# Side-chain swaps in a minibinder for YslB

The surface that this binder covers on YslB, an uncharacterized protein from Bacillus subtilis, spans helices, strands and nearby loops, mixing acidic and basic side chains with nonpolar patches. The 73-residue minibinder lays its first helix across it.

Target: MKSKFEASIDNLKEIEMNAYAYELIREIVLPDMLGQDYSSMMYWAGKHLARKFPLESWEEFPAFFEEAGWGTLTNVSAKKQELEFELEGPIISNRLKHQKEPCFQLEAGFIAEQIQLMNDQIAESYEQVKKRADKVVLTVKWDMKDPV

Starting binder: NNLDDLSRRRQADHRSFGISLVRVMIKIGRIFYPGVSPEDIKQAVVKAALAYFKELGFAEDDFKYLKEEFKKL

The two are predicted to dock like this:
């Protein structure tokens, strides 16, 4: 049973919008308003978003990323306490080409909090921008000994 | 080892977030309450933020660190 808020959000998945509209908010409005605090605030915004939209497994991350317009996410490594993903796609390429300091902390925080919720263990994420390879590497690590 | 790295990352993230939140809220408060002294705005913001950090489960060392850093704002 979904709230009115969640139901209205699901309906938006069928509506197409230019990447321009999203990038106006994401790469112009928010960085201008938050200045030097943009990166740290976005990491925690991603964690908060994960709590509103909890997923059941990391295999669901690629589908959520596509639906959210965040790009194409591919798992490239899965270890006992670590997952590694690559993020690619036209919006990623455009951002890497045109932004002096591209920031993917929203996505990193989202992944970290999802893994923390799933495993009931401390989890944190790291991003590595690979401009020459036209991708971003997102790595999440967690600890089996530190329950939240 | 991963445990030590994760603990340091979480500490850094908590401290960075704490400073960022208070700085942003002070900036907003000064814009919307220009008749209130800067010190009164800062004290109100810091008080509210520390209560929120307690709800988030910040460690005692992070509270101590943040309290000292907030004096500098």
């Amino acid at each position: 049973m979904k709230s009115k808020f969640e139901a209205s959000i699901d309906n938006l998945k069928e509506i197409e919008m230019n990447a321009y509209a999203y990038e106006l908010i994401r790469e112009i409005v928010l960085p201008d308003m938050l200045g030097q605090d943009y990166s740290s605030m976005m990491y925690w915004a991603g964690k908060h978003l994960a709590r509103k939209f909890p997923l059941e497994s990391w295999e669901e991350f690629p589908a959520f990323f596509e639906e959210a317009g965040w790009g194409t996410l591919t798992n490239v490594s899965a270890k006992k306490q670590e997952l590694e993903f690559e993020l690619e796609g036209p919006i990623i390429s455009n951002r890497l080409k045109h932004q002096k300091e591209p920031c993917f902390q929203l996505e990193a925080g989202f992944i970290a909090e999802q893994i923390q919720l799933m495993n009931d263990q401390i989890a944190e994420s790291y991003e590595q921008v690979k401009k020459r390879a036209d991708k971003v590497v997102l790595t999440v690590k967690w600890d089996m000994k530190d329950p939240v | 080892n991963n445990l030590d790295d994760l603990s340091r990352r979480r500490q850094a993230d908590h401290r960075s977030f704490g400073i960022s939140l208070v700085r942003v809220m002070i900036k907003i408060g000064r814009i919307f309450y220009p008749g209130v002294s800067p010190e009164d705005i800062k004290q109100a913001v810091v008080k509210a933020a520390l209560a929120y950090f307690k709800e988030l489960g910040f460690a005692e060392d992070d509270f101590k660190y943040l309290k000292e850093e907030f004096k500098k704002l």

All structures and binding outcomes here are predicted, not measured. Each round is compared with the parent sequence, the best design so far. Residues belong to the binder unless marked as the target's.

## Round 1: R9M, D13N and L21Y

Q: True or false: R9M, D13N and L21Y would boost affinity for the target.

A: True, predicted affinity rises sharply. Asp13 sits near the like charge of target Glu124, whereas neutral Asn13 hydrogen-bonds to both that residue and target Tyr43. Met9 keeps arginine's packing along the strand, though it loses a hydrogen bond to the backbone of target Ser125. Tyr21 rests against target Met41, which leucine only grazes. Less repulsion and fuller packing probably help, but no swap can be credited alone. All three carry forward.

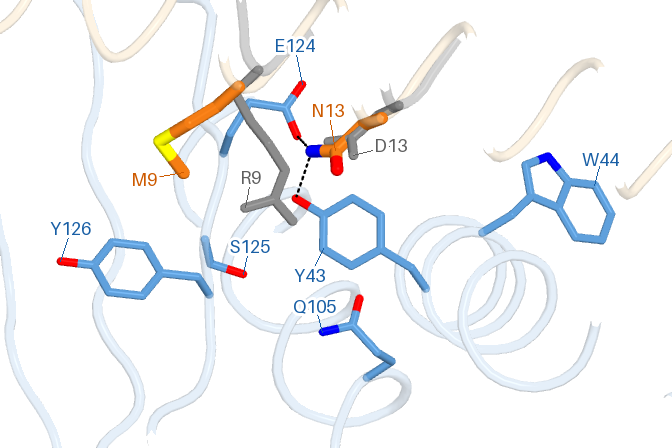
R9M and D13N near target Tyr43, Glu124 and Tyr126, with old side chains gray, new ones orange and target residues blue. Dashes in these pictures mark polar contacts in a single prediction; the discussion ignores those that don't recur across predictions.

## Round 2: Y21M and R23Q

Q: Evaluate Y21M with R23Q: better binder, worse binder, or equivalent?

A: A much worse binder, as modelled. Met21 scarcely reaches target Met41, and Gln23 offers target Asp37 a hydrogen bond in place of arginine's salt bridge. Losing either the ring or the charge could be responsible.

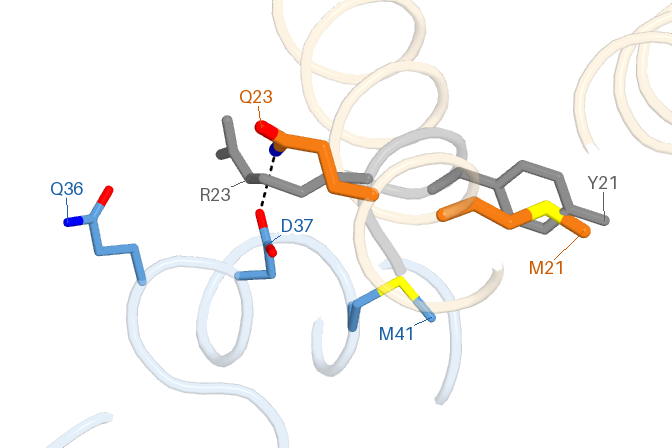
Y21M and R23Q beside target Gln36, Asp37 and Met41.

## Round 3: L6V

Q: Would you kindly tell me whether L6V is a gain or a loss for binding?

A: Seemingly a gain, by prediction. Val6 still meets target Ile122, Trp142 and Asp143, but trades target Ala123 and Glu124 for Lys141, which Met9 now also touches. The shorter side chain may let the helix settle more comfortably against the strands. L6V joins the parent sequence.

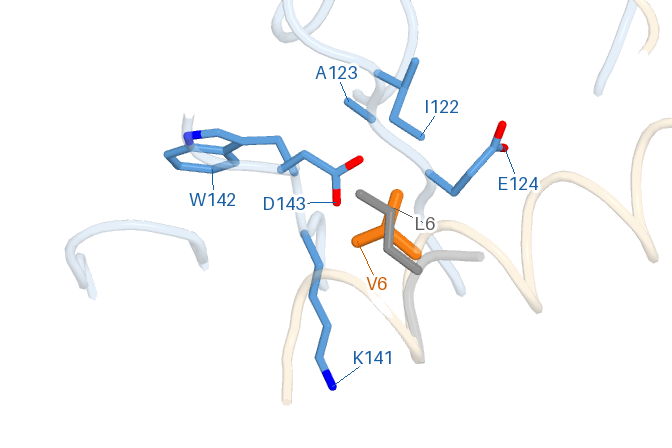
L6V among target Ile122, Ala123, Glu124, Lys141, Trp142 and Asp143.

## Round 4: S20E and Y21L

Q: True or false: S20E with Y21L would strengthen binding.

A: False; predicted affinity falls steeply. In the parent sequence, Ser20 hydrogen-bonds to target Asp37, and both Ser20 and Tyr21 touch target Met41. The variant cannot be placed reliably, so its contacts are unknown. Glutamate might crowd this spot and repel the aspartate, while leucine may forfeit the ring's packing.

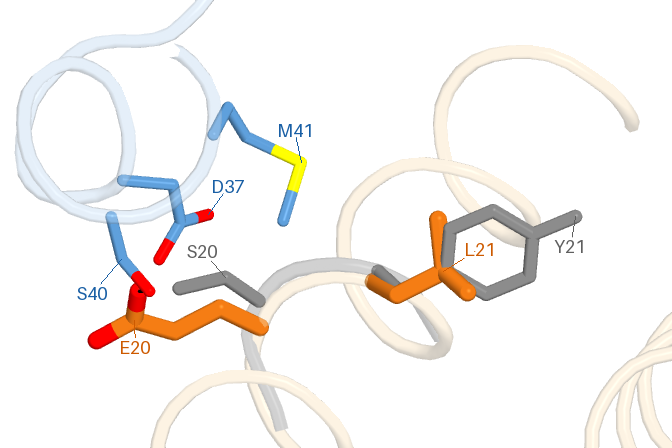
S20E and Y21L with target Asp37, Ser40 and Met41.

## Round 5: S20N

Q: Evaluate S20N: better, worse, or equivalent?

A: Far worse in the prediction. Again no trustworthy binding arrangement emerges. Asparagine is neutral, so charge repulsion cannot be the cause. More likely, serine fits closely against target Asp37 and Met41, leaving little room for anything larger.

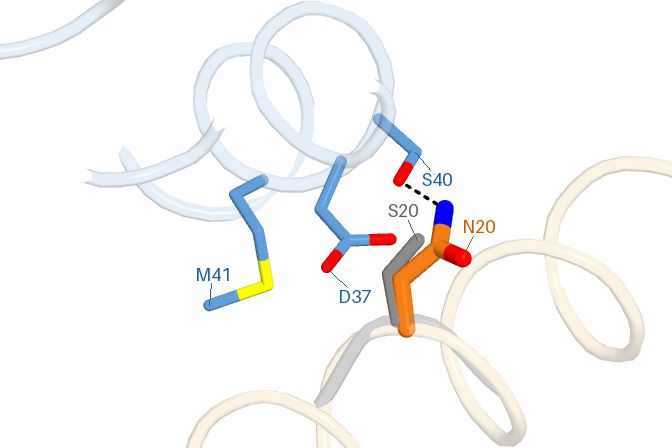
S20N with target Asp37, Ser40 and Met41.

## Round 6: R10L and R23F

Q: In your view, is R10L with R23F a gain or a loss?

A: A large predicted loss. Leu10 still lies against target Ile122 and Glu124, but lacks arginine's salt bridge to that glutamate and its hydrogen bonds to target Gln116 and Ala123. Phe23 gives up the salt bridge with target Asp37 and makes little contact. Nonpolar groups seem poor partners for these acidic sites, though the two effects cannot be separated.

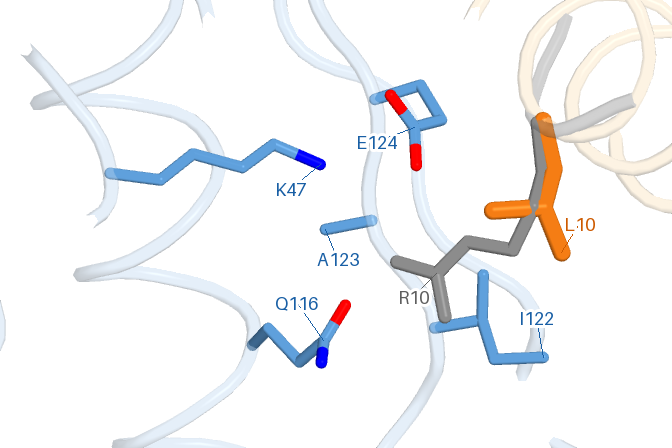
R10L near target Lys47, Gln116, Ile122 and Glu124.

## Round 7: K72L

Q: True or false: K72L would raise affinity.

A: False; computed affinity drops a long way. Position 72, in the third helix, has no lasting contact with the target as either lysine or leucine. A few contacts shift along the first helix, but they do not explain so large a drop.

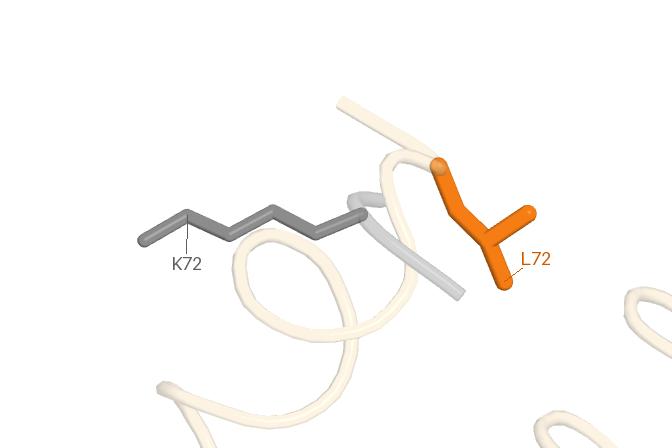
K72L, with the old binder laid onto the new pose and no target residue close enough to draw.

## Round 8: H14N

Q: Evaluate H14N: better binder, worse binder, or equivalent?

A: About equivalent, as modelled. Neither His14 nor Asn14 holds a steady target contact here, which may be why the swap matters little. The parent sequence keeps histidine.

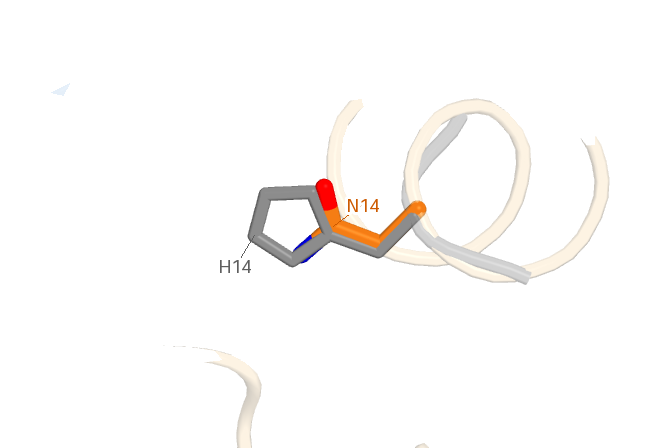
H14N, with no target residue near enough to draw.

## Round 9: V24Y and Y52A

Q: Would you call V24Y with Y52A a gain or a loss?

A: A heavy loss, by prediction. Val24 nestles among target Leu34, Asp37 and Met41, and the bulkier Tyr24 loses touch with the aspartate. In the second helix, Ala52 cannot make tyrosine's hydrogen bond to target Trp44. Either change could account for the result.

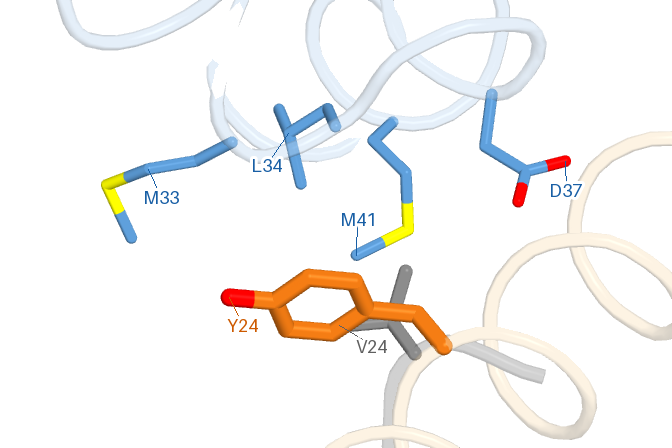
V24Y near target Met33, Leu34, Asp37 and Met41.

## Round 10: R10A and N13D

Q: True or false: R10A with N13D would boost affinity.

A: False; expected affinity goes far down. Ala10 touches target Glu124 but makes none of arginine's polar bonds. Asp13 gains a salt bridge to target Lys47, yet puts a negative charge beside target Glu124 where asparagine offers a hydrogen bond. Leaving that glutamate without either polar partner is a plausible cause.

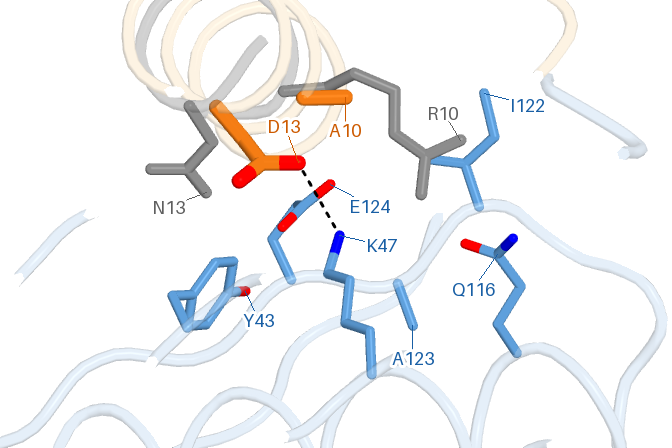
R10A and N13D near target Tyr43, Lys47, Gln116 and Glu124.

## Round 11: F17H

Q: How does F17H rate: better, worse, or equivalent?

A: A worse binder in the model. Phe17 lies against target Met41 and Trp44. His17 keeps the tryptophan contact and adds hydrogen bonds to it and, through the backbone, to target Ser40, but loses the methionine. This patch appears to prefer nonpolar coverage to extra hydrogen bonds.

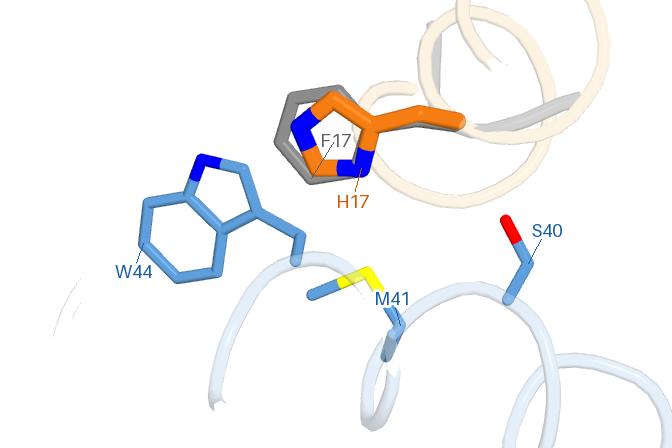
F17H beside target Ser40, Met41 and Trp44.

## Round 12: S7Q and I28Y

Q: Would you kindly judge S7Q with I28Y: gain or loss?

A: A predicted gain. Ser7 only brushes target Asp143, while the longer Gln7 hydrogen-bonds to it. Tyr28 reaches the backbone of target Met33 with a hydrogen bond, where isoleucine has no steady contact. These links may secure both ends of the helix, though their shares are unknown. Both swaps enter the parent sequence.

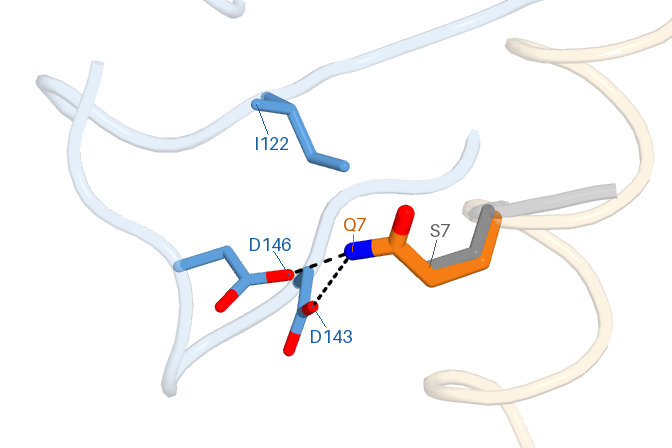
S7Q near target Ile122, Asp143 and Asp146.

## Round 13: D5E

Q: True or false: D5E would tighten binding.

A: False; predicted affinity stays about level. Both acids form a salt bridge with target Lys141, and glutamate's added packing there seems to bring little. Asp5 stays.

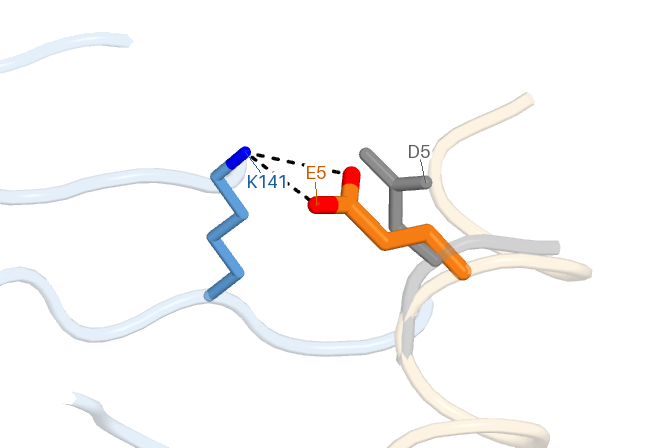
D5E beside target Lys141.

## Round 14: Q7E, R10S and A48E

Q: Evaluate Q7E, R10S and A48E together: better, worse, or equivalent?

A: Roughly equivalent, as computed. Glu7 exchanges the hydrogen bond to target Asp143 for a salt bridge with target Lys145, while sitting near the like charges of target Asp143 and Asp146. Ser10 loses arginine's salt bridge but hydrogen-bonds to target Glu124, suggesting that a small polar residue can serve in this setting. Position 48, in the second helix, stays off the interface. Gains and losses may cancel, and the parent sequence is unchanged.

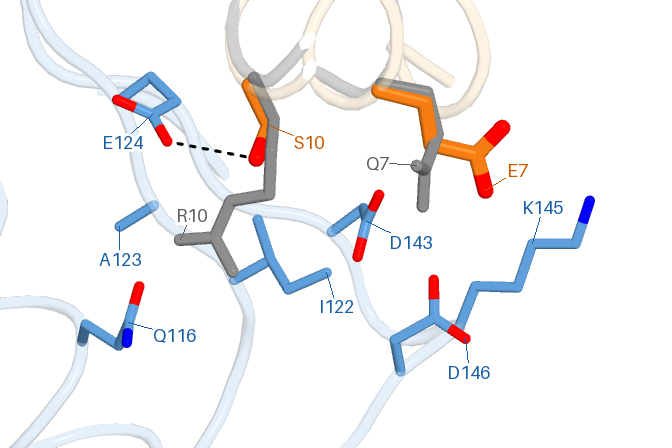
Q7E and R10S near target Glu124, Asp143, Lys145 and Asp146.

## Round 15: M9Y

Q: Is M9Y a gain or a loss for binding, in your view?

A: Seemingly a loss, going by the prediction. Met9 spans target Glu124, Tyr126 and Lys141, but Tyr9 meets only the first two. A flexible chain may follow this strand surface better than a rigid ring.

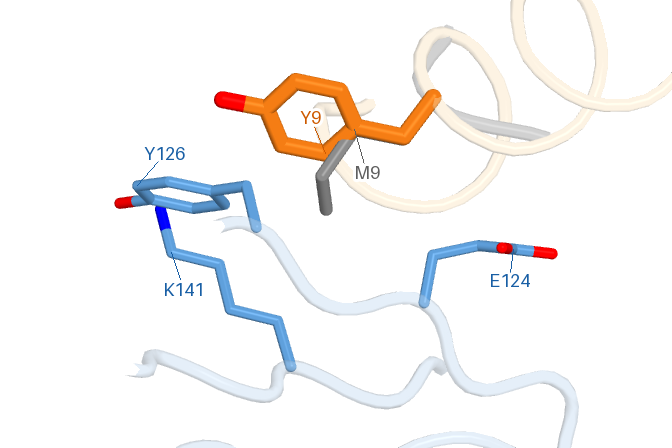
M9Y with target Glu124, Tyr126 and Lys141.

## Round 16: D5E and H14R

Q: True or false: D5E with H14R would increase affinity.

A: False; modelled affinity hardly moves. Glu5 preserves the salt bridge to target Lys141. His14 touches target Trp44 in this parent sequence and Arg14 does not, so that contact looks dispensable. Neither swap is kept.

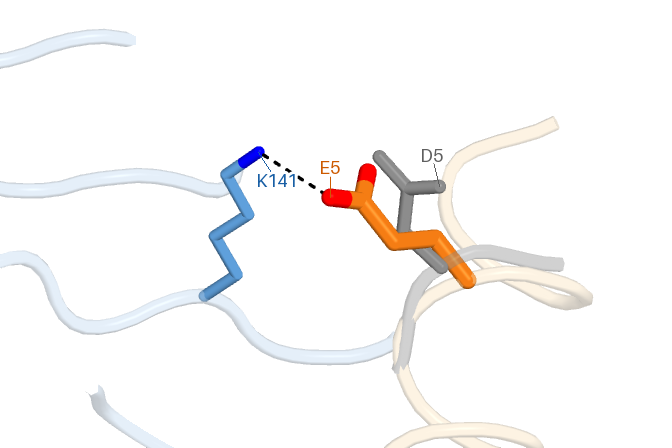
D5E next to target Lys141.

## The resulting design

The best design overall comes from round 12. It carries L6V, S7Q, R9M, D13N, L21Y and I28Y, has a confidently modelled interface, and is predicted to bind far better than the start.

Final binder: NNLDDVQRMRQANHRSFGISYVRVMIKYGRIFYPGVSPEDIKQAVVKAALAYFKELGFAEDDFKYLKEEFKKL

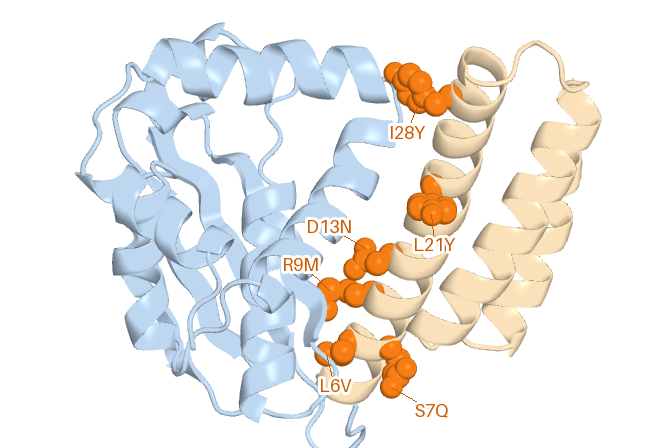
The whole final complex, with the target pale blue, the binder pale orange and side chains that differ from the start as orange spheres.

## What YslB wants from a binder

Along the target's strands, the predictions favor compact Val6, flexible Met9, and either acid at position 5 facing target Lys141. They favor polar partners for target Glu124: neutral Asn13 and Arg10, although serine at 10 is tolerated in one combination.

Over the target's helices, they favor Phe17 and Tyr21 covering target Met41, with small Ser20, positive Arg23 and modest Val24 around target Asp37. Gln7 and Tyr28 add hydrogen bonds toward the ends of the first helix. The preferences at positions 7, 10, 13, 21, 23, 24 and 28 rest on combined swaps and are less certain.

The predictions argue against enlarging Ser20, placing histidine at 17 or tyrosine at 9, and, for unclear reasons, leucine at 72. They also disfavor combinations that put an acid at 13 or strip target Asp37 and Glu124 of their charged or polar partners.